Fitting a nanobody to a stress responsive a/b barrel protein

A surface that mixes charged side chains with hydrophobic patches poses a chemical problem: a binder must cover the nonpolar parts while giving each charge it buries a partner in place of water. The site considered here, formed largely by helices, belongs to a stress responsive a/b barrel domain-containing protein from Sarcocystidae. All structures and outcomes below were predicted by computation, and none was measured.

The target, possibly one domain of the full protein: MAYGLRHIVCFKFKPATPAELLEQFIQDGRQLKALIPELDFFIDMRTSVTEDRTKGFSHFLYSEFHGKDQLQVYAEHPKHKEFVAKFKPHFEDVMAFDLPM

The starting nanobody: QVQLVESGGGMVQPGGSLRLSCAASGFTFSKYSMSWVRRAPGKGPEWVSTIILIKNIKSYADSVKGRFTISRDNAKNTLYLQMNSLKPEDTALYYCARSNYDGVWSTYDHWGQGTQVTVSS

In silico complex, binder last:
Amino acid sequence: MAYGLRHIVCFKFKPATPAELLEQFIQDGRQLKALIPELDFFIDMRTSVTEDRTKGFSHFLYSEFHGKDQLQVYAEHPKHKEFVAKFKPHFEDVMAFDLPM
Amino acid sequence: QVQLVESGGGMVQPGGSLRLSCAASGFTFSKYSMSWVRRAPGKGPEWVSTIILIKNIKSYADSVKGRFTISRDNAKNTLYLQMNSLKPEDTALYYCARSNYDGVWSTYDHWGQGTQVTVSS
């Protein structure tokens, strides 16, 4: 079944966030697909290779879902909640965009 | 003030059934996803089931699929967990939890005090 929704999240971390935690954020984010095998979606976690225009939002998640209902299943999944609980205290700000395919 | 009060726990033999209830007050119940989470003696919390606000999609931990059914009654502000074919491994304190979903992520922002389920001969 073709995906119908792009979900893009950009993250700005607090300045004191350790580099090891930032690397773990990328690794754990990429693992969410394997931790949620019952849901058909695409996920990729990356950092910006340029910094001049990021306004401090150095990390982003790109994902694709079949629709808003599947995005919510993902967001409310216990593995996603664990991921959020681990890293959310280190976020300074977050912005998100949802686009049709 | 947000309150979640669980009930319906008790002692039951293996193979038995129980129905848990979670009475909600102090918020618009119909606007929130809800979950059941359990804590066995000496163990950390284990997610059991969630009913998601959008389309009331239901999900279950593998250990309870086919035996447990989550449901809600928005008119009565009550969440339910029907537990069938109970096993000794289901012995735990069962909590009802409210999720706050903001379009990006969801967190548990309120919990009840739990209701004890004990499955033993």

Residues are numbered sequentially along each chain, not by an antibody scheme. At the start, the binder's CDR2 lay against target D69, Q72, V73 and E76. Binder S33 in CDR1 hydrogen-bonded to E76, and framework W47 rested on target P78. CDR3 met target E76 and K81 and reached the hydrophobic V9, V84, F91 and V94.

Round 1 tried I52M in CDR2, where isoleucine lay against target V73 and E76. The change was expected to reduce affinity and was dropped. Methionine kept the V73 contact but lost E76, suggesting that the branched side chain fitted this setting better.

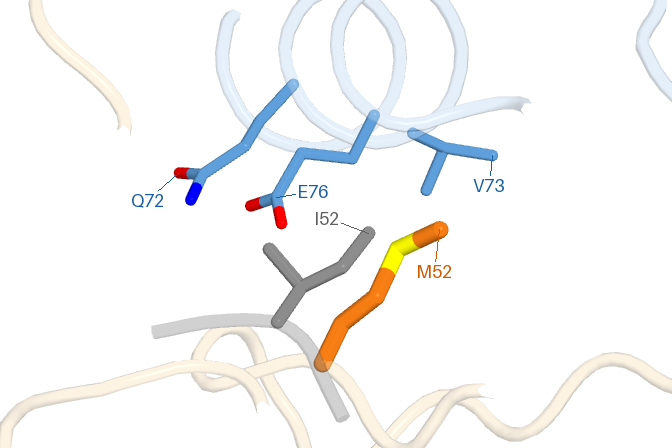
I52M beside target Q72, V73 and E76, with the old side chain gray, the new one orange and target residues blue. These views use one predicted model apiece and draw its polar contacts as dashes; a bond that most other predictions lack is treated as absent in the text.

Round 2 made L53Q, replacing a CDR2 leucine that only grazed target Q72. This was expected to enhance affinity, and it became the best design so far. The glutamine hydrogen-bonded to Q72, an amide pairing unavailable to leucine and a likely source of the gain. Binder S99 also switched its hydrogen bond from target K81 to E76, binder Y108 bonded to K81, and I52 and I54 lost some packing.

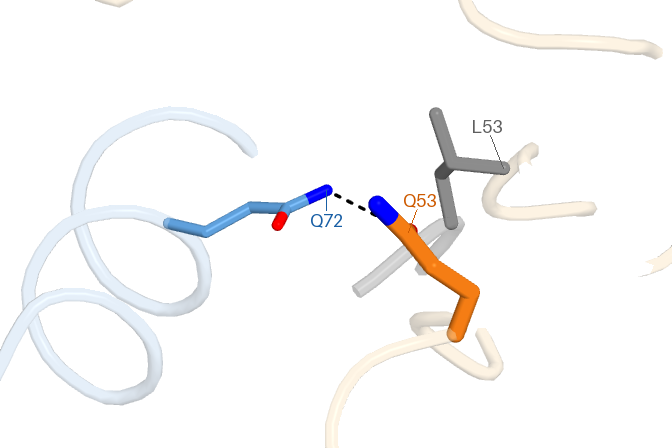
L53Q beside target Q72.

Round 3 combined S99R and Y108Q in CDR3, where the old residues hydrogen-bonded to target E76 and K81, respectively. Reduced affinity was expected, so neither was kept. Arginine formed a salt bridge with E76 but approached the positive K81, while Q108 had no lasting contact. Repulsion, the lost bond to K81, or both may have outweighed the bridge.

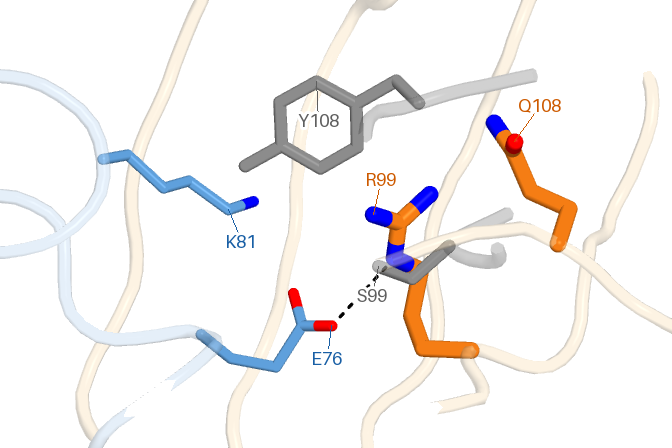
S99R and Y108Q beside target E76 and K81.

Round 4 paired S99Y with W105Q. The serine bonded to target E76, and the CDR3 tryptophan lay across target V84, K88, F91 and V94. The pair was expected to reduce affinity sharply. No reliable binding arrangement emerged, so new contacts could not be read. Glutamine probably covered the hydrophobic patch poorly, though tyrosine may also have crowded position 99.

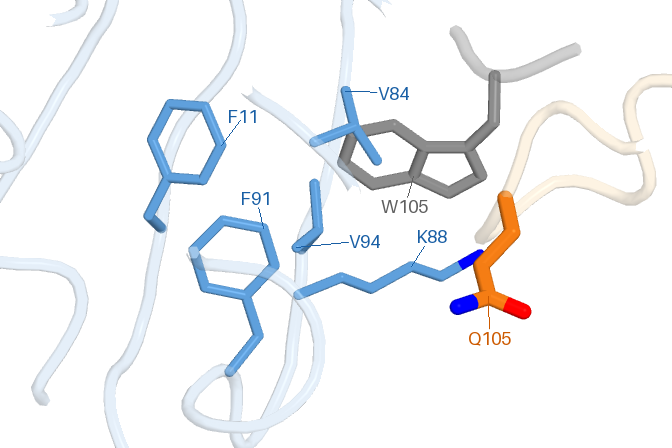
W105Q on the earlier design's pose, with target F11, V84, K88, F91 and V94.

Round 5 introduced I54N and Y101A. In CDR2, I54 touched target D69, and in CDR3, Y101 rested on target Q72 and A75. A large reduction in affinity was expected. The nanobody could not be placed with confidence, perhaps because both changes removed nonpolar surface that had fitted against the helix.

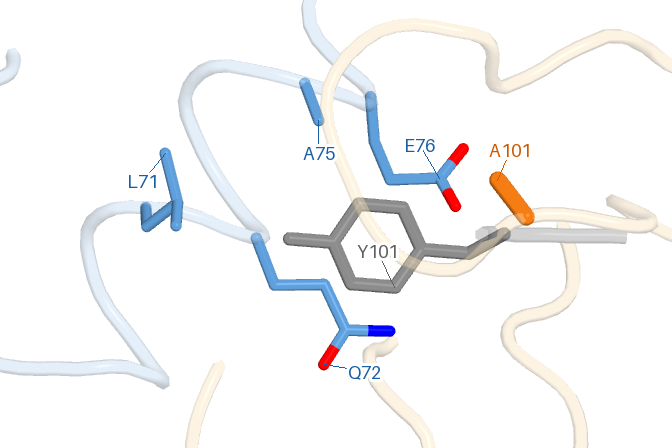
Y101A beside target L71, Q72, A75 and E76.

Round 6 joined I54N, at the contact with target D69, to G103D, at a CDR3 glycine that brushed target H7 and L71. Together they were expected to reduce affinity greatly. The complex was too uncertain to interpret. Aspartate might have put a charge where there was little room, but its effect could not be separated from that of I54N.

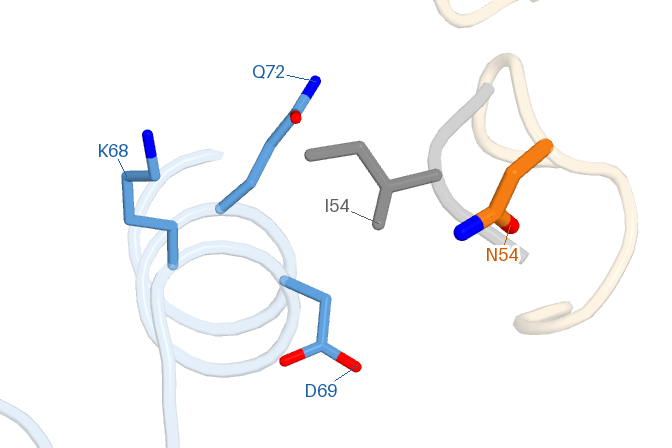
I54N on the earlier design's pose, with target K68, D69 and Q72.

Round 7 tested Y101H and S106E in CDR3. The tyrosine lay on target Q72 and A75, while the serine sat against target E76 and hydrogen-bonded to it. Expected affinity fell steeply, and no dependable structure resulted. Glutamate next to E76 would plausibly be repelled, and the smaller histidine ring may have packed less well.

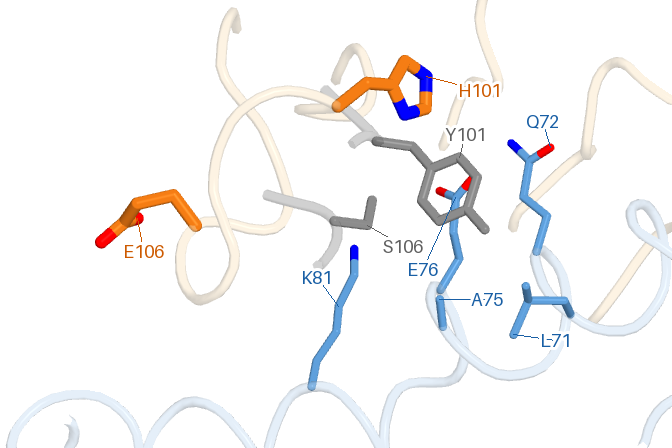
Y101H and S106E on the earlier design's pose, with target Q72, A75, E76 and K81.

Round 8 made Q53Y and S99D, replacing the hydrogen-bond partners of target Q72 and E76, respectively. These changes were expected to reduce affinity severely. The binding mode was unresolved, but losing the amide pairing and setting an acid beside E76 were both plausible causes.

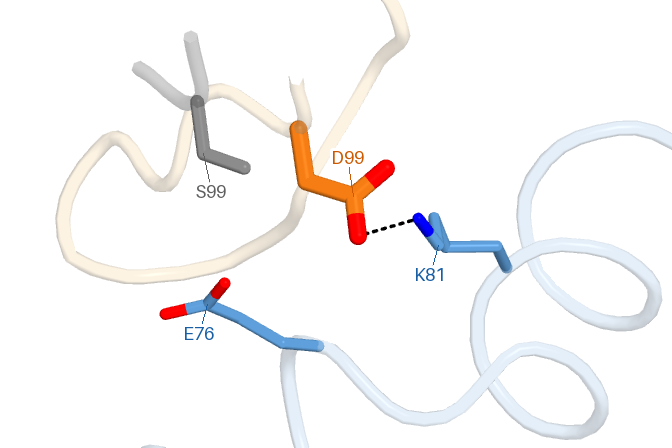
S99D beside target E76 and K81.

Round 9 brought together S99R, at the serine bonded to target E76, and Y101Q, at the ring lying on target Q72 and A75. The expected result was much lower affinity. With no trustworthy placement to inspect, a bulky cation near target K81 and the missing aromatic surface both remained suspects.

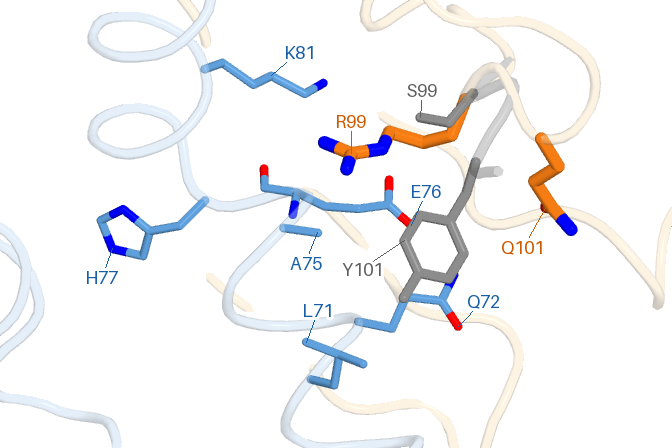
S99R and Y101Q on the earlier design's pose, with target Q72, A75, E76 and K81.

Round 10 tried I52N with Y101T. In the best design so far, both old residues leaned on target Q72, and Y101 also on A75. The pair was expected to reduce affinity by a wide margin. The model found no convincing complex, possibly because these short polar side chains left the helix poorly covered.

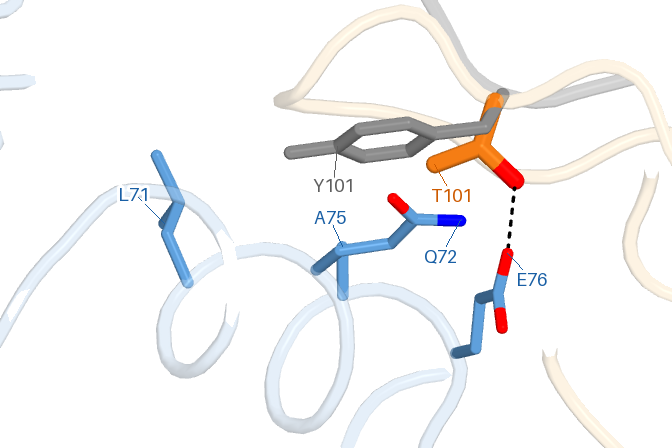
Y101T beside target L71, Q72, A75 and E76.

Round 11 made I57H in CDR2, where isoleucine contacted target D69 and V73. Affinity was expected to stay about the same, and I57 was retained. Histidine preserved the packing and added a hydrogen bond to D69, which may only have repaid the cost of taking polar groups out of water.

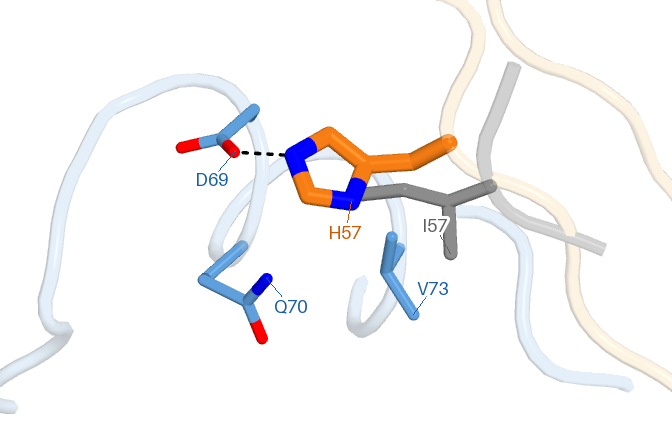
I57H beside target D69, Q70 and V73.

Round 12 tested S99R alone, replacing the serine bonded to target E76. It was expected to reduce affinity strongly, and the nanobody had no reliable placement. Arginine was therefore unfavorable by itself, perhaps through its length and its charge near target K81. The contacts did not explain why it fared less badly alongside Y108Q in round 3.

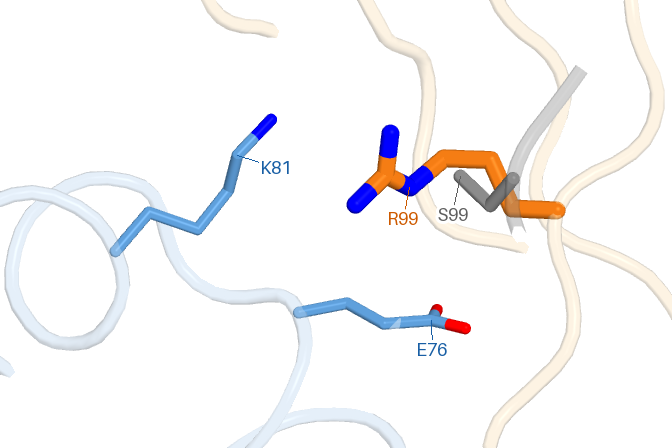
S99R beside target E76 and K81.

Round 13 combined I52M with T107E. The isoleucine rested on target Q72, while the CDR3 threonine had no consistent partner. The combination was expected to enhance affinity, and both changes joined Q53 in the best design so far. M52 spread over target Q72, V73 and E76, and E107 formed a salt bridge with target K88. Elsewhere, binder I57 lost its packing and S99 turned back to target K81. The salt bridge was an attractive explanation, given round 1, but methionine now had a different neighbor at position 53, so neither change could take sole credit.

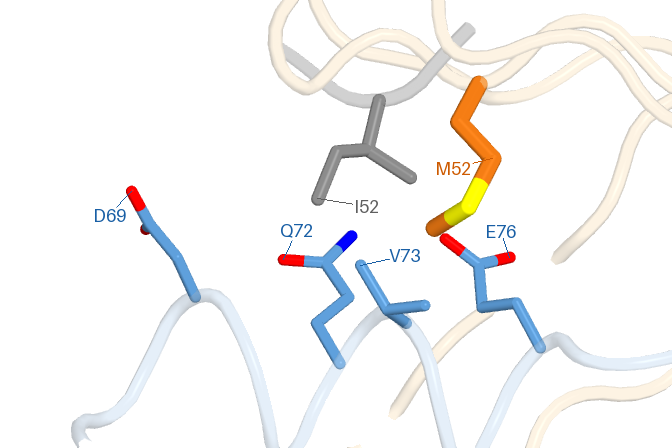
I52M beside target D69, Q72, V73 and E76.

Round 14 introduced S33R and Q53T, at residues hydrogen-bonded to target E76 and Q72, respectively. Affinity was expected to drop substantially. No credible complex was obtained. Arginine may have been too large for the serine's place despite its complementary charge, and threonine too short to reach Q72.

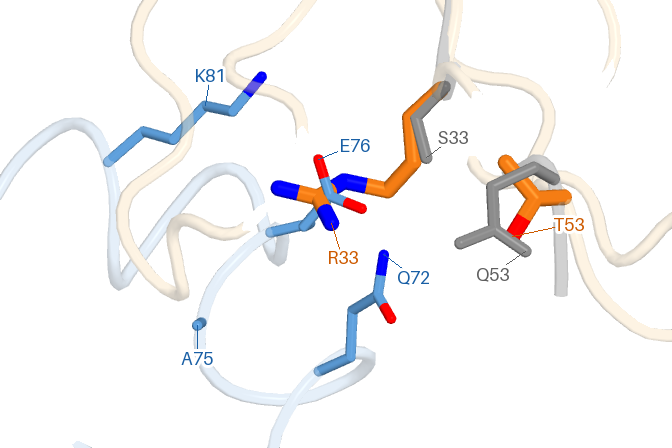
S33R and Q53T on the earlier design's pose, with target Q72, A75, E76 and K81.

Round 15 made I54Q and Y101Q. By then I54 touched target D69 and Q72, and Y101 covered target Q72, A75 and E76. The changes were expected to reduce affinity heavily. The binding geometry was uncertain, consistent with flexible amides being poor substitutes for nonpolar packing at one or both positions.

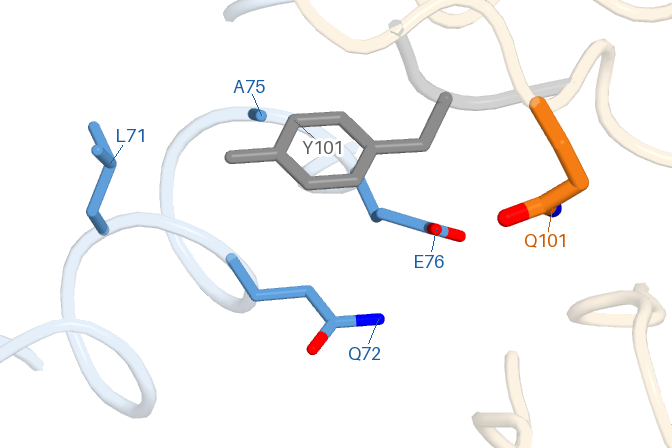
Y101Q beside target L71, Q72, A75 and E76.

Round 16 paired K55H with Y101H. The CDR2 lysine, originally salt-bridged to target D69, now only skimmed it, while the tyrosine still covered target Q72, A75 and E76. A major loss of affinity was expected, and the interface could not be modelled reliably. Suspicion fell on the loss of Y101, although that residue had not been changed alone.

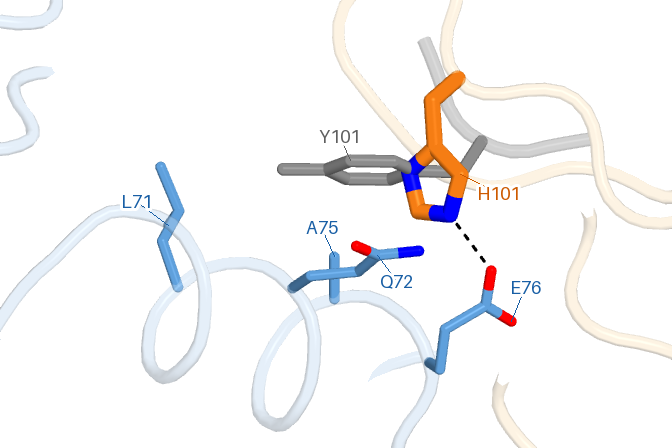
Y101H beside target L71, Q72, A75 and E76.

Round 17 tried K55G and S99N, replacing the lysine that skimmed target D69 and the serine bonded to target K81. This pair was expected to enhance affinity and was carried forward. Asparagine kept the bond to K81 while also lying against E76, and binder S106 gained a backbone hydrogen bond to K81. G55 made no persistent contact, but CDR2 repacked: I57 regained target D69 and V73, I54 lost D69 and Q72, and M52 lost E76. A modest neutral amide seemed to suit the space between opposite charges, and glycine may have let CDR2 relax.

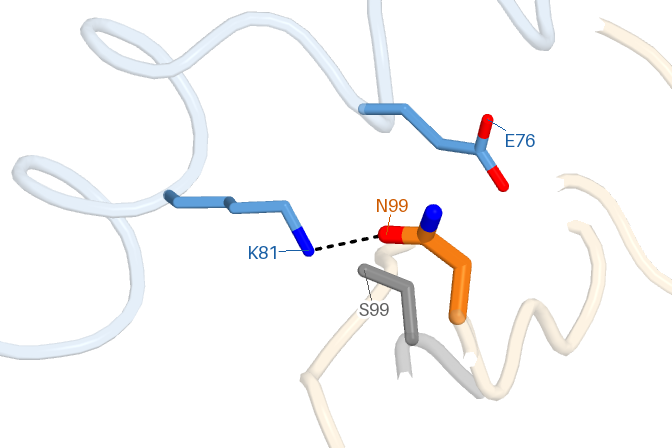
S99N beside target E76 and K81.

Round 18 made the reversion N99S, removing the amide that touched target E76 and bonded to K81. It was expected to reduce affinity, so N99 stayed. Serine bonded to E76 but no longer to K81. Because G55 was unchanged, this isolated a benefit of asparagine, probably its reach to both charged residues.

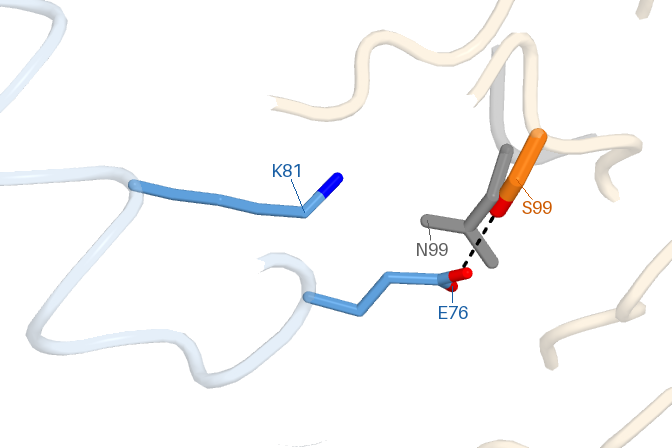
N99S beside target E76 and K81.

Round 19 combined S33T, at a hydrogen bond to target E76, with G103D, at the glycine lightly touching target H7 and L71. Greatly reduced affinity was expected, and no well-defined complex emerged. The added methyl group may have crowded E76, or aspartate may have strained the loop or buried an unpaired charge.

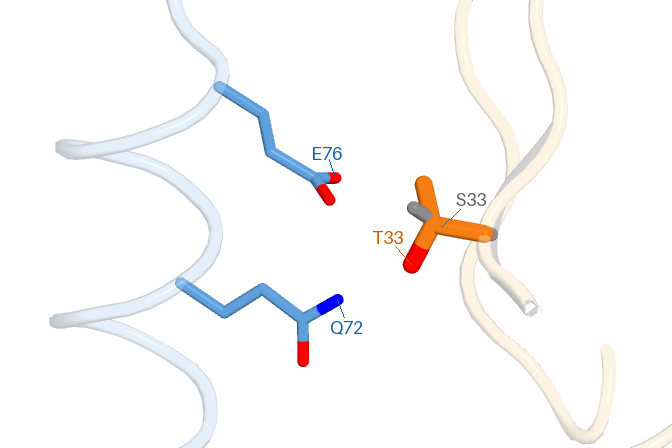
S33T on the earlier design's pose, with target Q72 and E76.

The best design overall came from round 17 and carried I52M, L53Q, K55G, S99N and T107E. Together these changes were expected to enhance affinity greatly over the start, and the interface was predicted with confidence.

The final nanobody: QVQLVESGGGMVQPGGSLRLSCAASGFTFSKYSMSWVRRAPGKGPEWVSTIMQIGNIKSYADSVKGRFTISRDNAKNTLYLQMNSLKPEDTALYYCARNNYDGVWSEYDHWGQGTQVTVSS

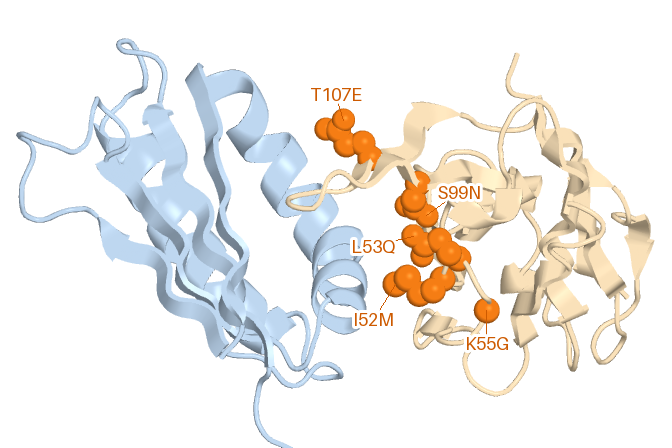
The final complex, with the target pale blue, the binder pale orange and side chains that differ from the start as orange spheres.

For this target, the predictions favored compact, neutral hydrogen-bonding groups around E76 and K81, supplied by binder S33, N99 and S106. They also favored an amide at binder position 53 for target Q72 and, in combination with M52, an acid at 107 for target K88. Binder N56 offered a hydrogen bond to target D69.

Around these polar contacts, the favored design kept broad nonpolar packing: binder Y101 on target Q72 and A75, W105 on the patch around F91, V104 on V9, W47 on P78, Y108 on K81, and M52 and I57 on V73, with histidine tolerated at 57. The clearest thing to avoid was arginine at 99. The predictions also disfavored variants that replaced Y101, W105 or I54, enlarged S33, or put acids at 99, 103 or 106, although those warnings rested on paired changes.